# Substitutions in a nanobody against ribosomal protein uL29

The starting design was a 121-residue nanobody directed at uL29, a protein of the bacterial large ribosomal subunit. All structures and effects described here came from computational prediction, and none was confirmed by experiment.

Target: MSTNKWFKEEKLRDKSVSELRDMARELKSLSFTHRMDRLSGKLENYRMIPQTRRRLAAVYNLIREKELNGGAK

Starting nanobody: QVQLQESGGGLEQPGGSLRLSCATSGVTSGIFSLGWYRQAPGKQRELVATFVSKRITLYADFVEGRFTISRDNAKNTVYLQMNGLRPEDTAVYYCHAELPRGSPLDRISYWGQGTQVTVSS

The predicted pose of the binder on its target:
């Protein structure tokens, strides 16, 4: 599932900025864990590393978008 | 004594649907990840879909929106709804859990026995 498909399937646009920030923290932690797993030879599916990075970028972009729109007042 | 018990596999036609279930038991601490892998004959085991931490769901690219992972915490069960089945989805599907052993970087994997999914033309 591509990052765009995951984005729609998870209904990310319906989530609050607070929920999206929590997701971003979890994705950052996951990205770090995947990198450590790769270095130790434990990572079974390293395709998850770039996928996780793309998801993190998408979540940050959505937070930025919502903050700009919410700040238009 | 973590146990994972899969069910719901079977024979289906292309375009058909199946719902896999994985009952979990023996979990006394948090789960790092809980989801599904598959292994076709002669191939390496590969991720299908998994929950990770509290809020993250990952799907393999080959899923292409056809499968949906969900869970029922009251029943300690995770599901994989498989729609639009193709012959290449033929594999043994395994439930997989990772539990931390003191830290998120030190995790133990648990695997179910697998359930066969066969999609014939």
């Amino acid at each position: 599932m591509s990052t765009n498909k995951w984005f729609k399937e998870e209904k990310l646009r319906d989530k609050s900025v607070s929920e999206l920030r929590d997701m971003a923290r979890e994705l950052k932690s996951l990205s770090f864990t995947h990198r450590m797993d790769r270095l130790s030879g434990k990572l079974e599916n390293y395709r998850m590393i770039p996928q996780t990075r793309r998801r993190l970028a998408a979540v940050y972009n959505l937070i930025r978008e919502k903050e700009l729109n919410g700040g238009a007042k | 004594q973590v146990q994972l018990q899969e069910s719901g596999g079977g024979l289906e036609q292309p375009g058909g649907s199946l719902r896999l279930s994985c009952a979990t038991s023996g979990v006394t601490s948090g789960i790092f990840s809980l989801g599904w892998y598959r292994q076709a004959p002669g191939k390496q085991r590969e991720l299908v879909a998994t929950f990770v931490s509290k809020r993250i769901t990952l799907y393999a690219d080959f899923v292409e929106g056809r499968f949906t992972i969900s869970r029922d915490n009251a029943k300690n069960t995770v599901y994989l709804q498989m729609n639009g089945l193709r012959p290449e989805d033929t594999a043994v599907y395994y439930c997989h859990a990772e539990l931390p052993r003191g830290s998120p970087l030190d995790r133990i994997s648990y695997w179910g026995q697998g359930t066969q999914v066969t999609v014939s033309s």

Residues are numbered sequentially along each chain, without an antibody numbering scheme.

The nanobody sat on a mostly helical surface. In CDR2, Arg55 formed salt bridges with target Asp22 and Glu26, while Ile56 lay against target Met23, Glu26 and Leu27. CDR1 Phe32 and CDR2 Val52 covered target Leu30, and framework Asp61 hydrogen-bonded to the target's N-terminus. In CDR3, Leu105 rested on target Phe32, Thr33 and Met36, and Arg107 paired with target Asp37.

Each variant was made from the working design, the best so far, and compared with it. Substitutions always refer to the nanobody.

## Hydrophobic and charged contacts of CDR2 and CDR3

Ile56→Met + Leu105→Ile was predicted to diminish binding. The variant could not be placed reliably on the target. Both side chains stayed hydrophobic but changed shape, so the fit around target Leu27 or Met36 may have suffered, though the two effects could not be separated.

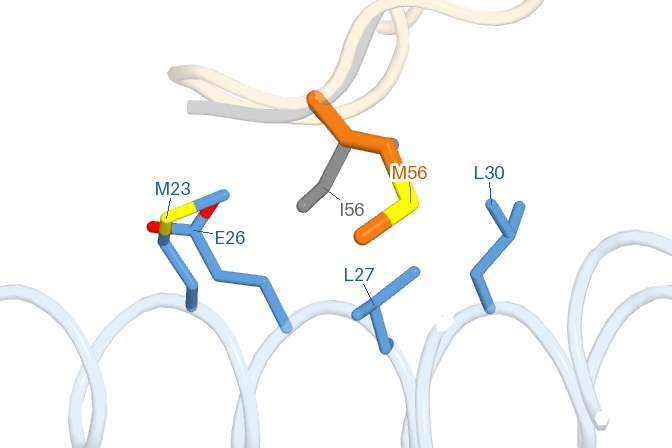
Ile56→Met, overlaid on the earlier pose, near target Met23, Glu26, Leu27 and Leu30, with the old side chain gray, the new one orange and target residues blue. Only one of the repeated predictions is pictured each time, with dashes for its possible hydrogen bonds; the discussion ignores those that don't recur across predictions.

With Arg55→Gly, computed binding went down sharply, and no dependable pose emerged. The arginine had lain along target Met23 while pairing with Asp22 and Glu26. Glycine offers neither charge nor side-chain packing, and probably left this acidic patch without a partner.

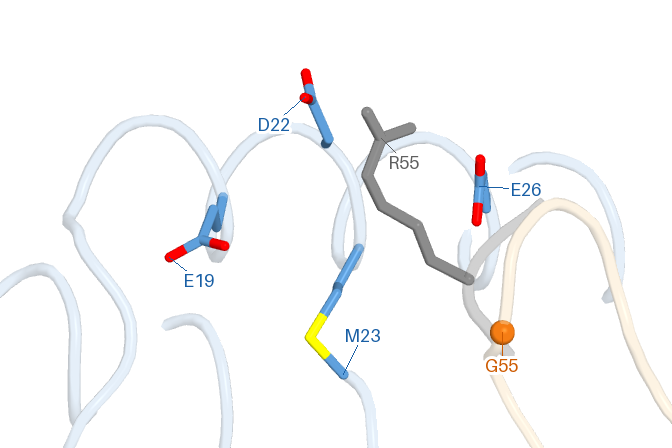
Arg55→Gly beside target Glu19, Asp22, Met23 and Glu26.

Arg107→Lys was far inferior by the score, and its binding mode was uncertain. Lysine retained the positive charge that had faced target Asp37, suggesting that arginine's longer reach or flat, hydrogen-bonding guanidinium group also mattered.

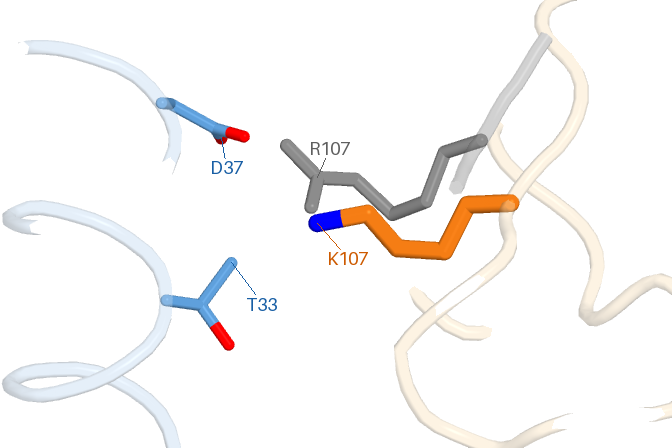
Arg107→Lys with target Thr33 and Asp37.

## CDR2 at target Leu30 and the N-terminus

Val52→Ala outperformed the starting design in silico and became the working design. Alanine still touched target Leu30, which nanobody Ile56 now reached as well, and Ser53 settled against target Glu26. Nanobody Phe32 drew away from target Leu30 and Thr33, and Leu105 also left Thr33. Removing valine's branch may have let CDR2 sit differently, but these mixed changes gave no clear explanation.

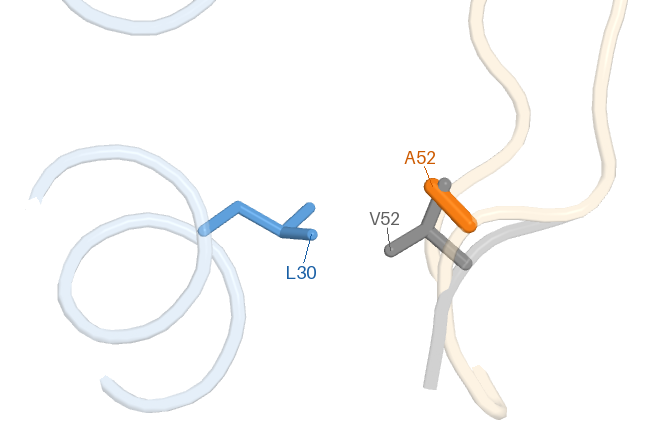
Val52→Ala next to target Leu30.

Tyr59→Lys was predicted to boost binding and was carried forward. Tyrosine had rested on target Met1, with a backbone hydrogen bond to Gln51. Lysine kept the Met1 contact and added a salt bridge to target Glu9, a plausible source of the gain. Nanobody Phe32 and Leu105 returned to target Thr33, although Ile56 left Leu30 and hydrogen bonds from nanobody Ala60 and Asp61 were lost.

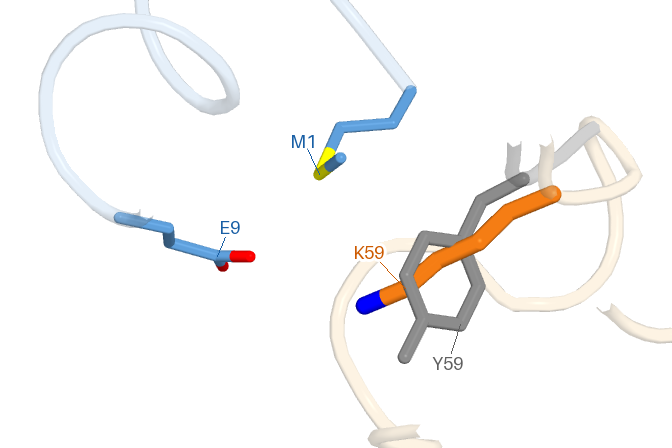
Tyr59→Lys with target Met1 and Glu9.

Lys54→Gly + Lys59→Tyr was expected to be a much weaker binder. Its placement was unresolved. Tyrosine could not supply the salt bridge to target Glu9, but it had supported a pose before. That cast suspicion on Gly54: although Lys54 had only grazed target Glu26, glycine may have loosened the loop.

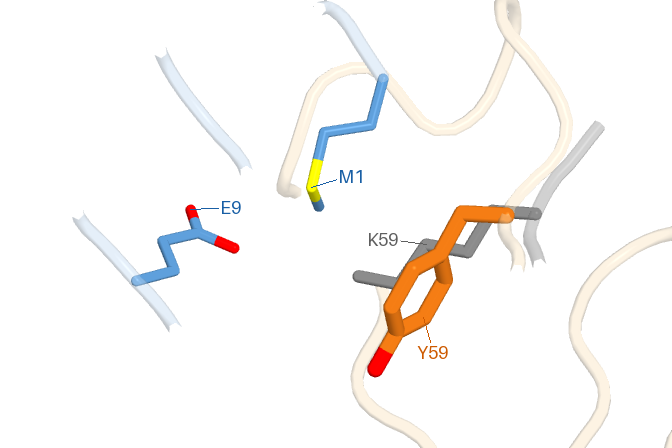
Lys59→Tyr with target Met1 and Glu9.

Arg55→Tyr + Ile56→Leu underperformed heavily in silico, yielding no trustworthy complex. Tyrosine lacked the charge to pair with target Asp22 and Glu26, and leucine moved the branch point of the side chain facing Met23 and Leu27. Either change could have been responsible.

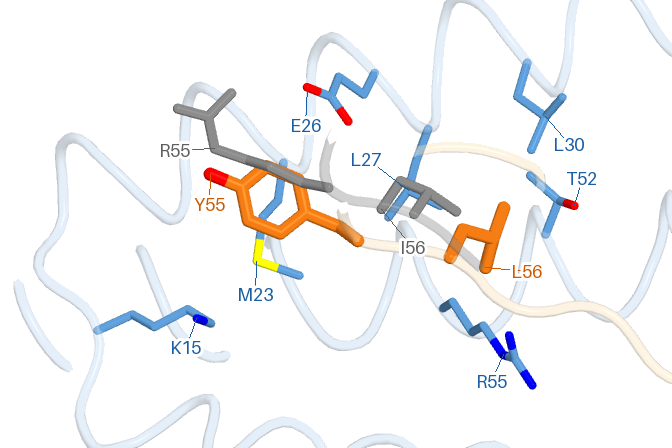
Arg55→Tyr + Ile56→Leu among target Lys15, Met23, Glu26, Leu27, Leu30, Thr52 and Arg55.

Computed binding fell steeply with Ala52→Val + Asp106→Gly. Valine touched target Leu30 as alanine had, and neither residue at 106 held a lasting target contact. However, nanobody Leu105 left target Thr33, and Arg107 came near the like-charged target Lys42. Losing the aspartate may have altered the shape or charge balance of CDR3, adding to the likely cost of restoring valine.

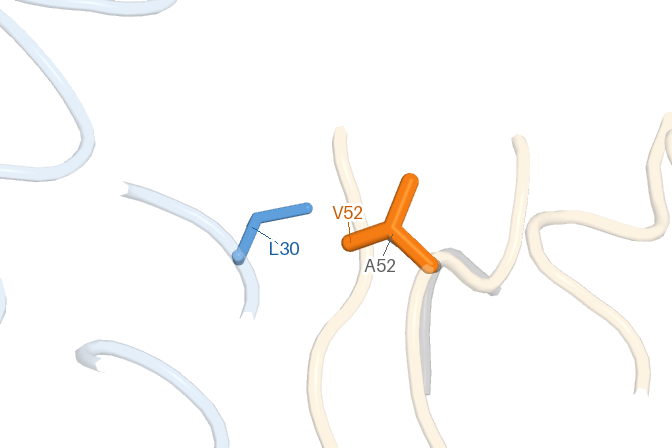
Ala52→Val next to target Leu30.

## The loops along the target helix

Leu105→Ala was inferior by the score. Leucine had covered target Phe32, Thr33 and Met36, whereas alanine made no sustained contact, presumably being too short to reach them. The salt bridge between nanobody Lys59 and target Glu9 also disappeared, so the effect extended beyond CDR3.

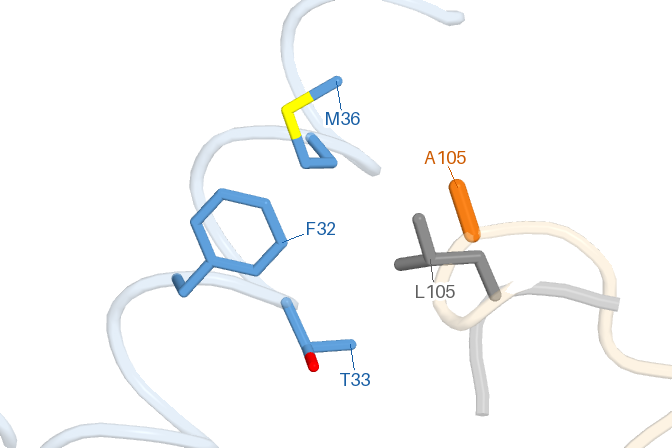
Leu105→Ala facing target Phe32, Thr33 and Met36.

Ile56→Thr was predicted to diminish binding greatly, and the model found no convincing arrangement. Threonine branches like isoleucine but is smaller and carries a hydroxyl. It was probably a poor match for the hydrophobic surface of target Met23 and Leu27.

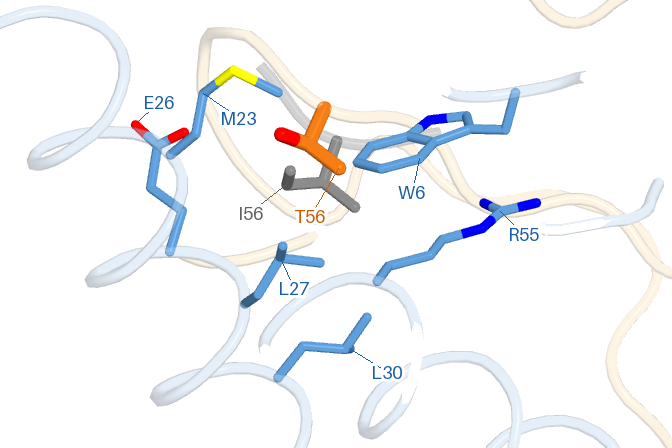
Ile56→Thr among target Trp6, Met23, Glu26, Leu27, Leu30 and Arg55.

With Ser53→Phe + Pro104→Leu, computed binding went up, and both substitutions entered the working design. Phenylalanine gave up serine's hydrogen bond to target Glu26 but spread across Glu26, Ser29 and Leu30. Leu104, like the proline, only brushed the target. Nanobody Phe32 regained target Leu30, and Lys54 made a backbone hydrogen bond to Glu26, while Leu105 left Thr33. The ring's broader coverage was a plausible explanation, although neither substitution was tested alone.

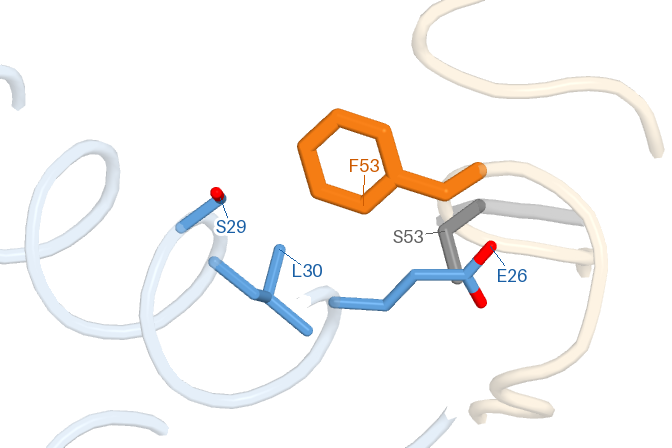
Ser53→Phe against target Glu26, Ser29 and Leu30.

Arg107→Lys, made in this new background, underperformed by a wide margin in silico. This time a pose was retained, along with the salt bridge to target Asp37. The proximity to target Lys42 disappeared, and nanobody Phe32 lost target Leu30. These changes hardly explained so large a drop, but a salt bridge alone evidently did not replace arginine.

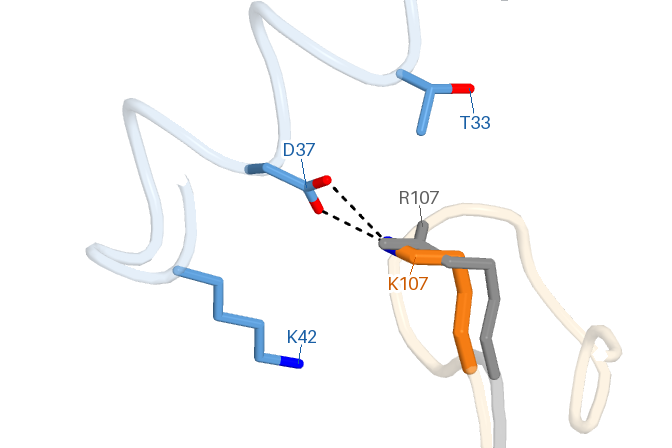
Arg107→Lys with target Thr33, Asp37 and Lys42.

Phe53→Gly + Lys59→Tyr was expected to be a far weaker binder and had no well-defined position on the target. It removed both the ring covering target Glu26, Ser29 and Leu30 and the charge paired with Glu9. Both losses may have contributed.

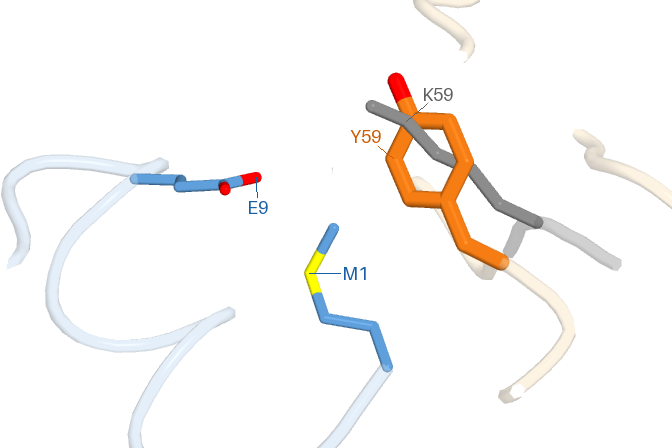
Lys59→Tyr with target Met1 and Glu9.

Phe53→His + Arg107→Ser ranked far below the working design by the score, with its orientation in doubt. Histidine offered target Leu30 a smaller, more polar ring, and serine could form no salt bridge with target Asp37. Because both changed together, histidine's own suitability remained unknown.

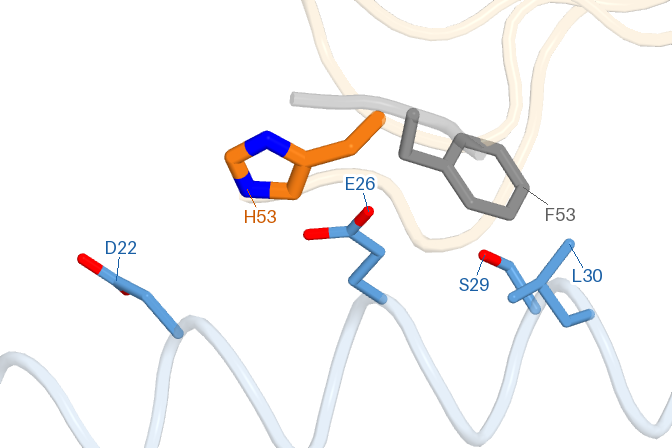
Phe53→His near target Asp22, Glu26, Ser29 and Leu30.

For Leu105→Asn + Arg107→Ser, computed binding dropped markedly, and no reliable complex was obtained. A polar amide replaced the leucine that had rested on target Phe32 and Met36, and the charge facing Asp37 was removed. CDR3 thus probably lost both of its main holds.

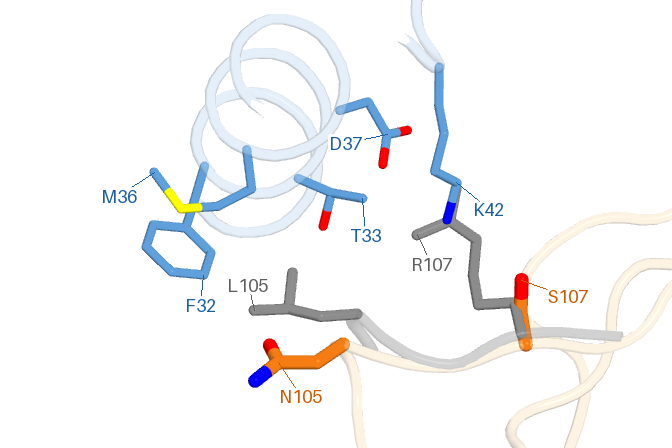
Leu105→Asn + Arg107→Ser, overlaid on the earlier pose, with target Phe32, Thr33, Met36, Asp37 and Lys42.

## CDR2 around target Leu30, Met48 and Leu27

Leu58→Thr was predicted to diminish binding severely, leaving the pose unsettled. The leucine, which began against target Met48 and Arg55, by now lay on Leu30. Threonine is shorter and branches close to the backbone, so it may have been unable to reach either surface.

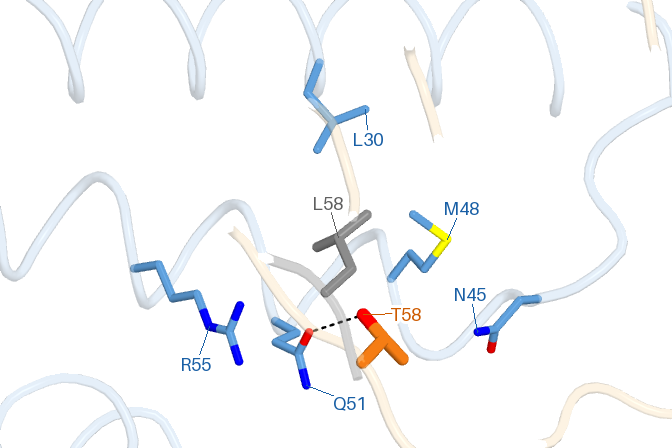
Leu58→Thr near target Leu30, Asn45, Met48, Gln51 and Arg55.

Ala52→Arg + Leu58→Gln was superior by the score and became the working design. Arginine kept the contact with target Leu30, presumably through its hydrocarbon stem, while glutamine lay against target Met48 instead of Leu30. Neither could be credited alone. Still, the pair showed that position 52 did not have to be small and that position 58 could accept a polar residue longer than threonine.

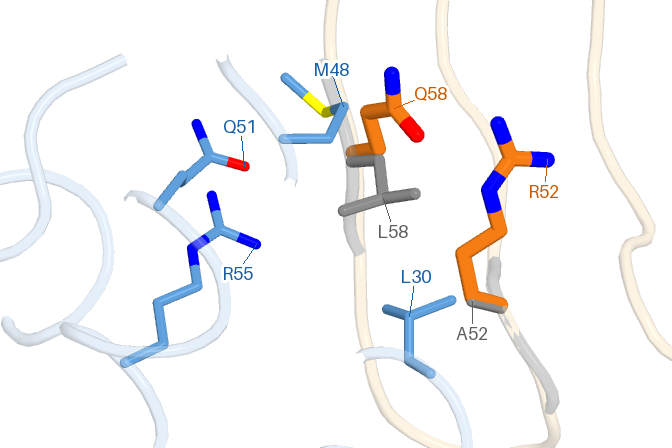
Ala52→Arg + Leu58→Gln with target Leu30, Met48, Gln51 and Arg55.

Ile56→Val + Arg107→Ser was expected to be a substantially weaker binder, and could not be positioned with confidence. Valine trimmed a carbon from the side chain lying on target Met23, Glu26 and Leu27, while serine removed the partner of Asp37. Their separate costs were unknown.

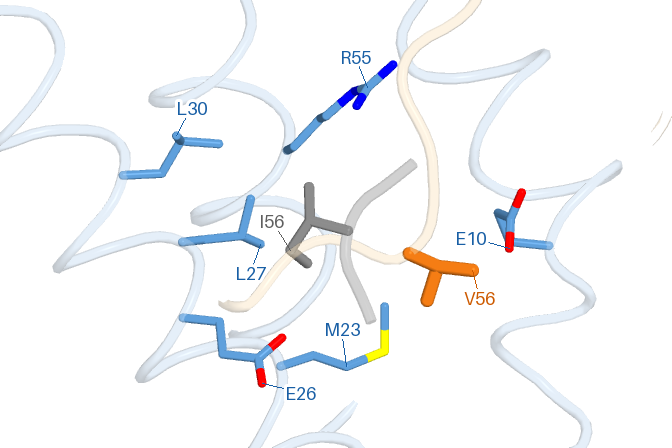
Ile56→Val, overlaid on the earlier pose, among target Glu10, Met23, Glu26, Leu27, Leu30 and Arg55.

## The whole interface

The best design overall carried Val52→Arg + Ser53→Phe + Leu58→Gln + Tyr59→Lys + Pro104→Leu. It was predicted to bind far better than the starting nanobody, with a confidently modelled interface.

Final nanobody: QVQLQESGGGLEQPGGSLRLSCATSGVTSGIFSLGWYRQAPGKQRELVATFRFKRITQKADFVEGRFTISRDNAKNTVYLQMNGLRPEDTAVYYCHAELPRGSLLDRISYWGQGTQVTVSS

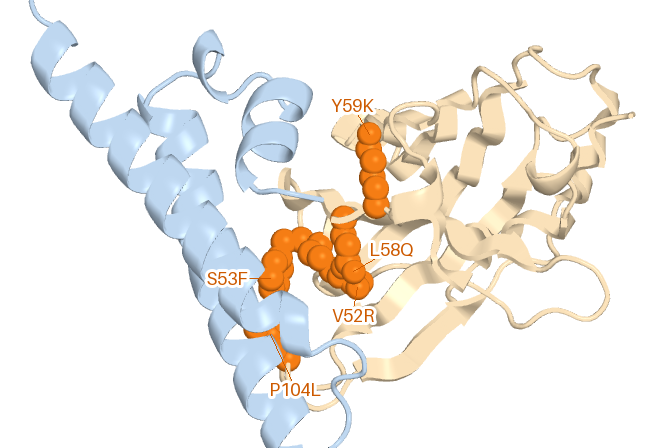
The final complex, with the target pale blue, the nanobody pale orange and side chains that differ from the start as orange spheres.

The predictions favored positive side chains opposite the target's acidic residues: nanobody Arg55 at Asp22 and Glu26, Lys59 at Glu9, and Arg107 at Asp37. At position 107, the preference was specifically for arginine over lysine.

They also favored close hydrophobic coverage of the helix, with nanobody Ile56 on target Met23 and Leu27, Leu105 on target Phe32 and Met36, and nanobody Phe32 on target Leu30 and Thr33. Phe53 extended that coverage, though its predicted benefit was seen only together with Leu104. Positions 52 and 58 allowed more variety, with long side chains fitting against target Leu30 and Met48.

The predictions argued against stripping the side chain from position 55, shortening Leu105, or placing threonine at 56 or 58. Every variant that replaced Ile56 or Arg107, or introduced glycine into CDR2 or CDR3, fared worse, although many carried another substitution. Shape appeared to count alongside charge and hydrophobicity, so even a chemically similar replacement could not be assumed to fit.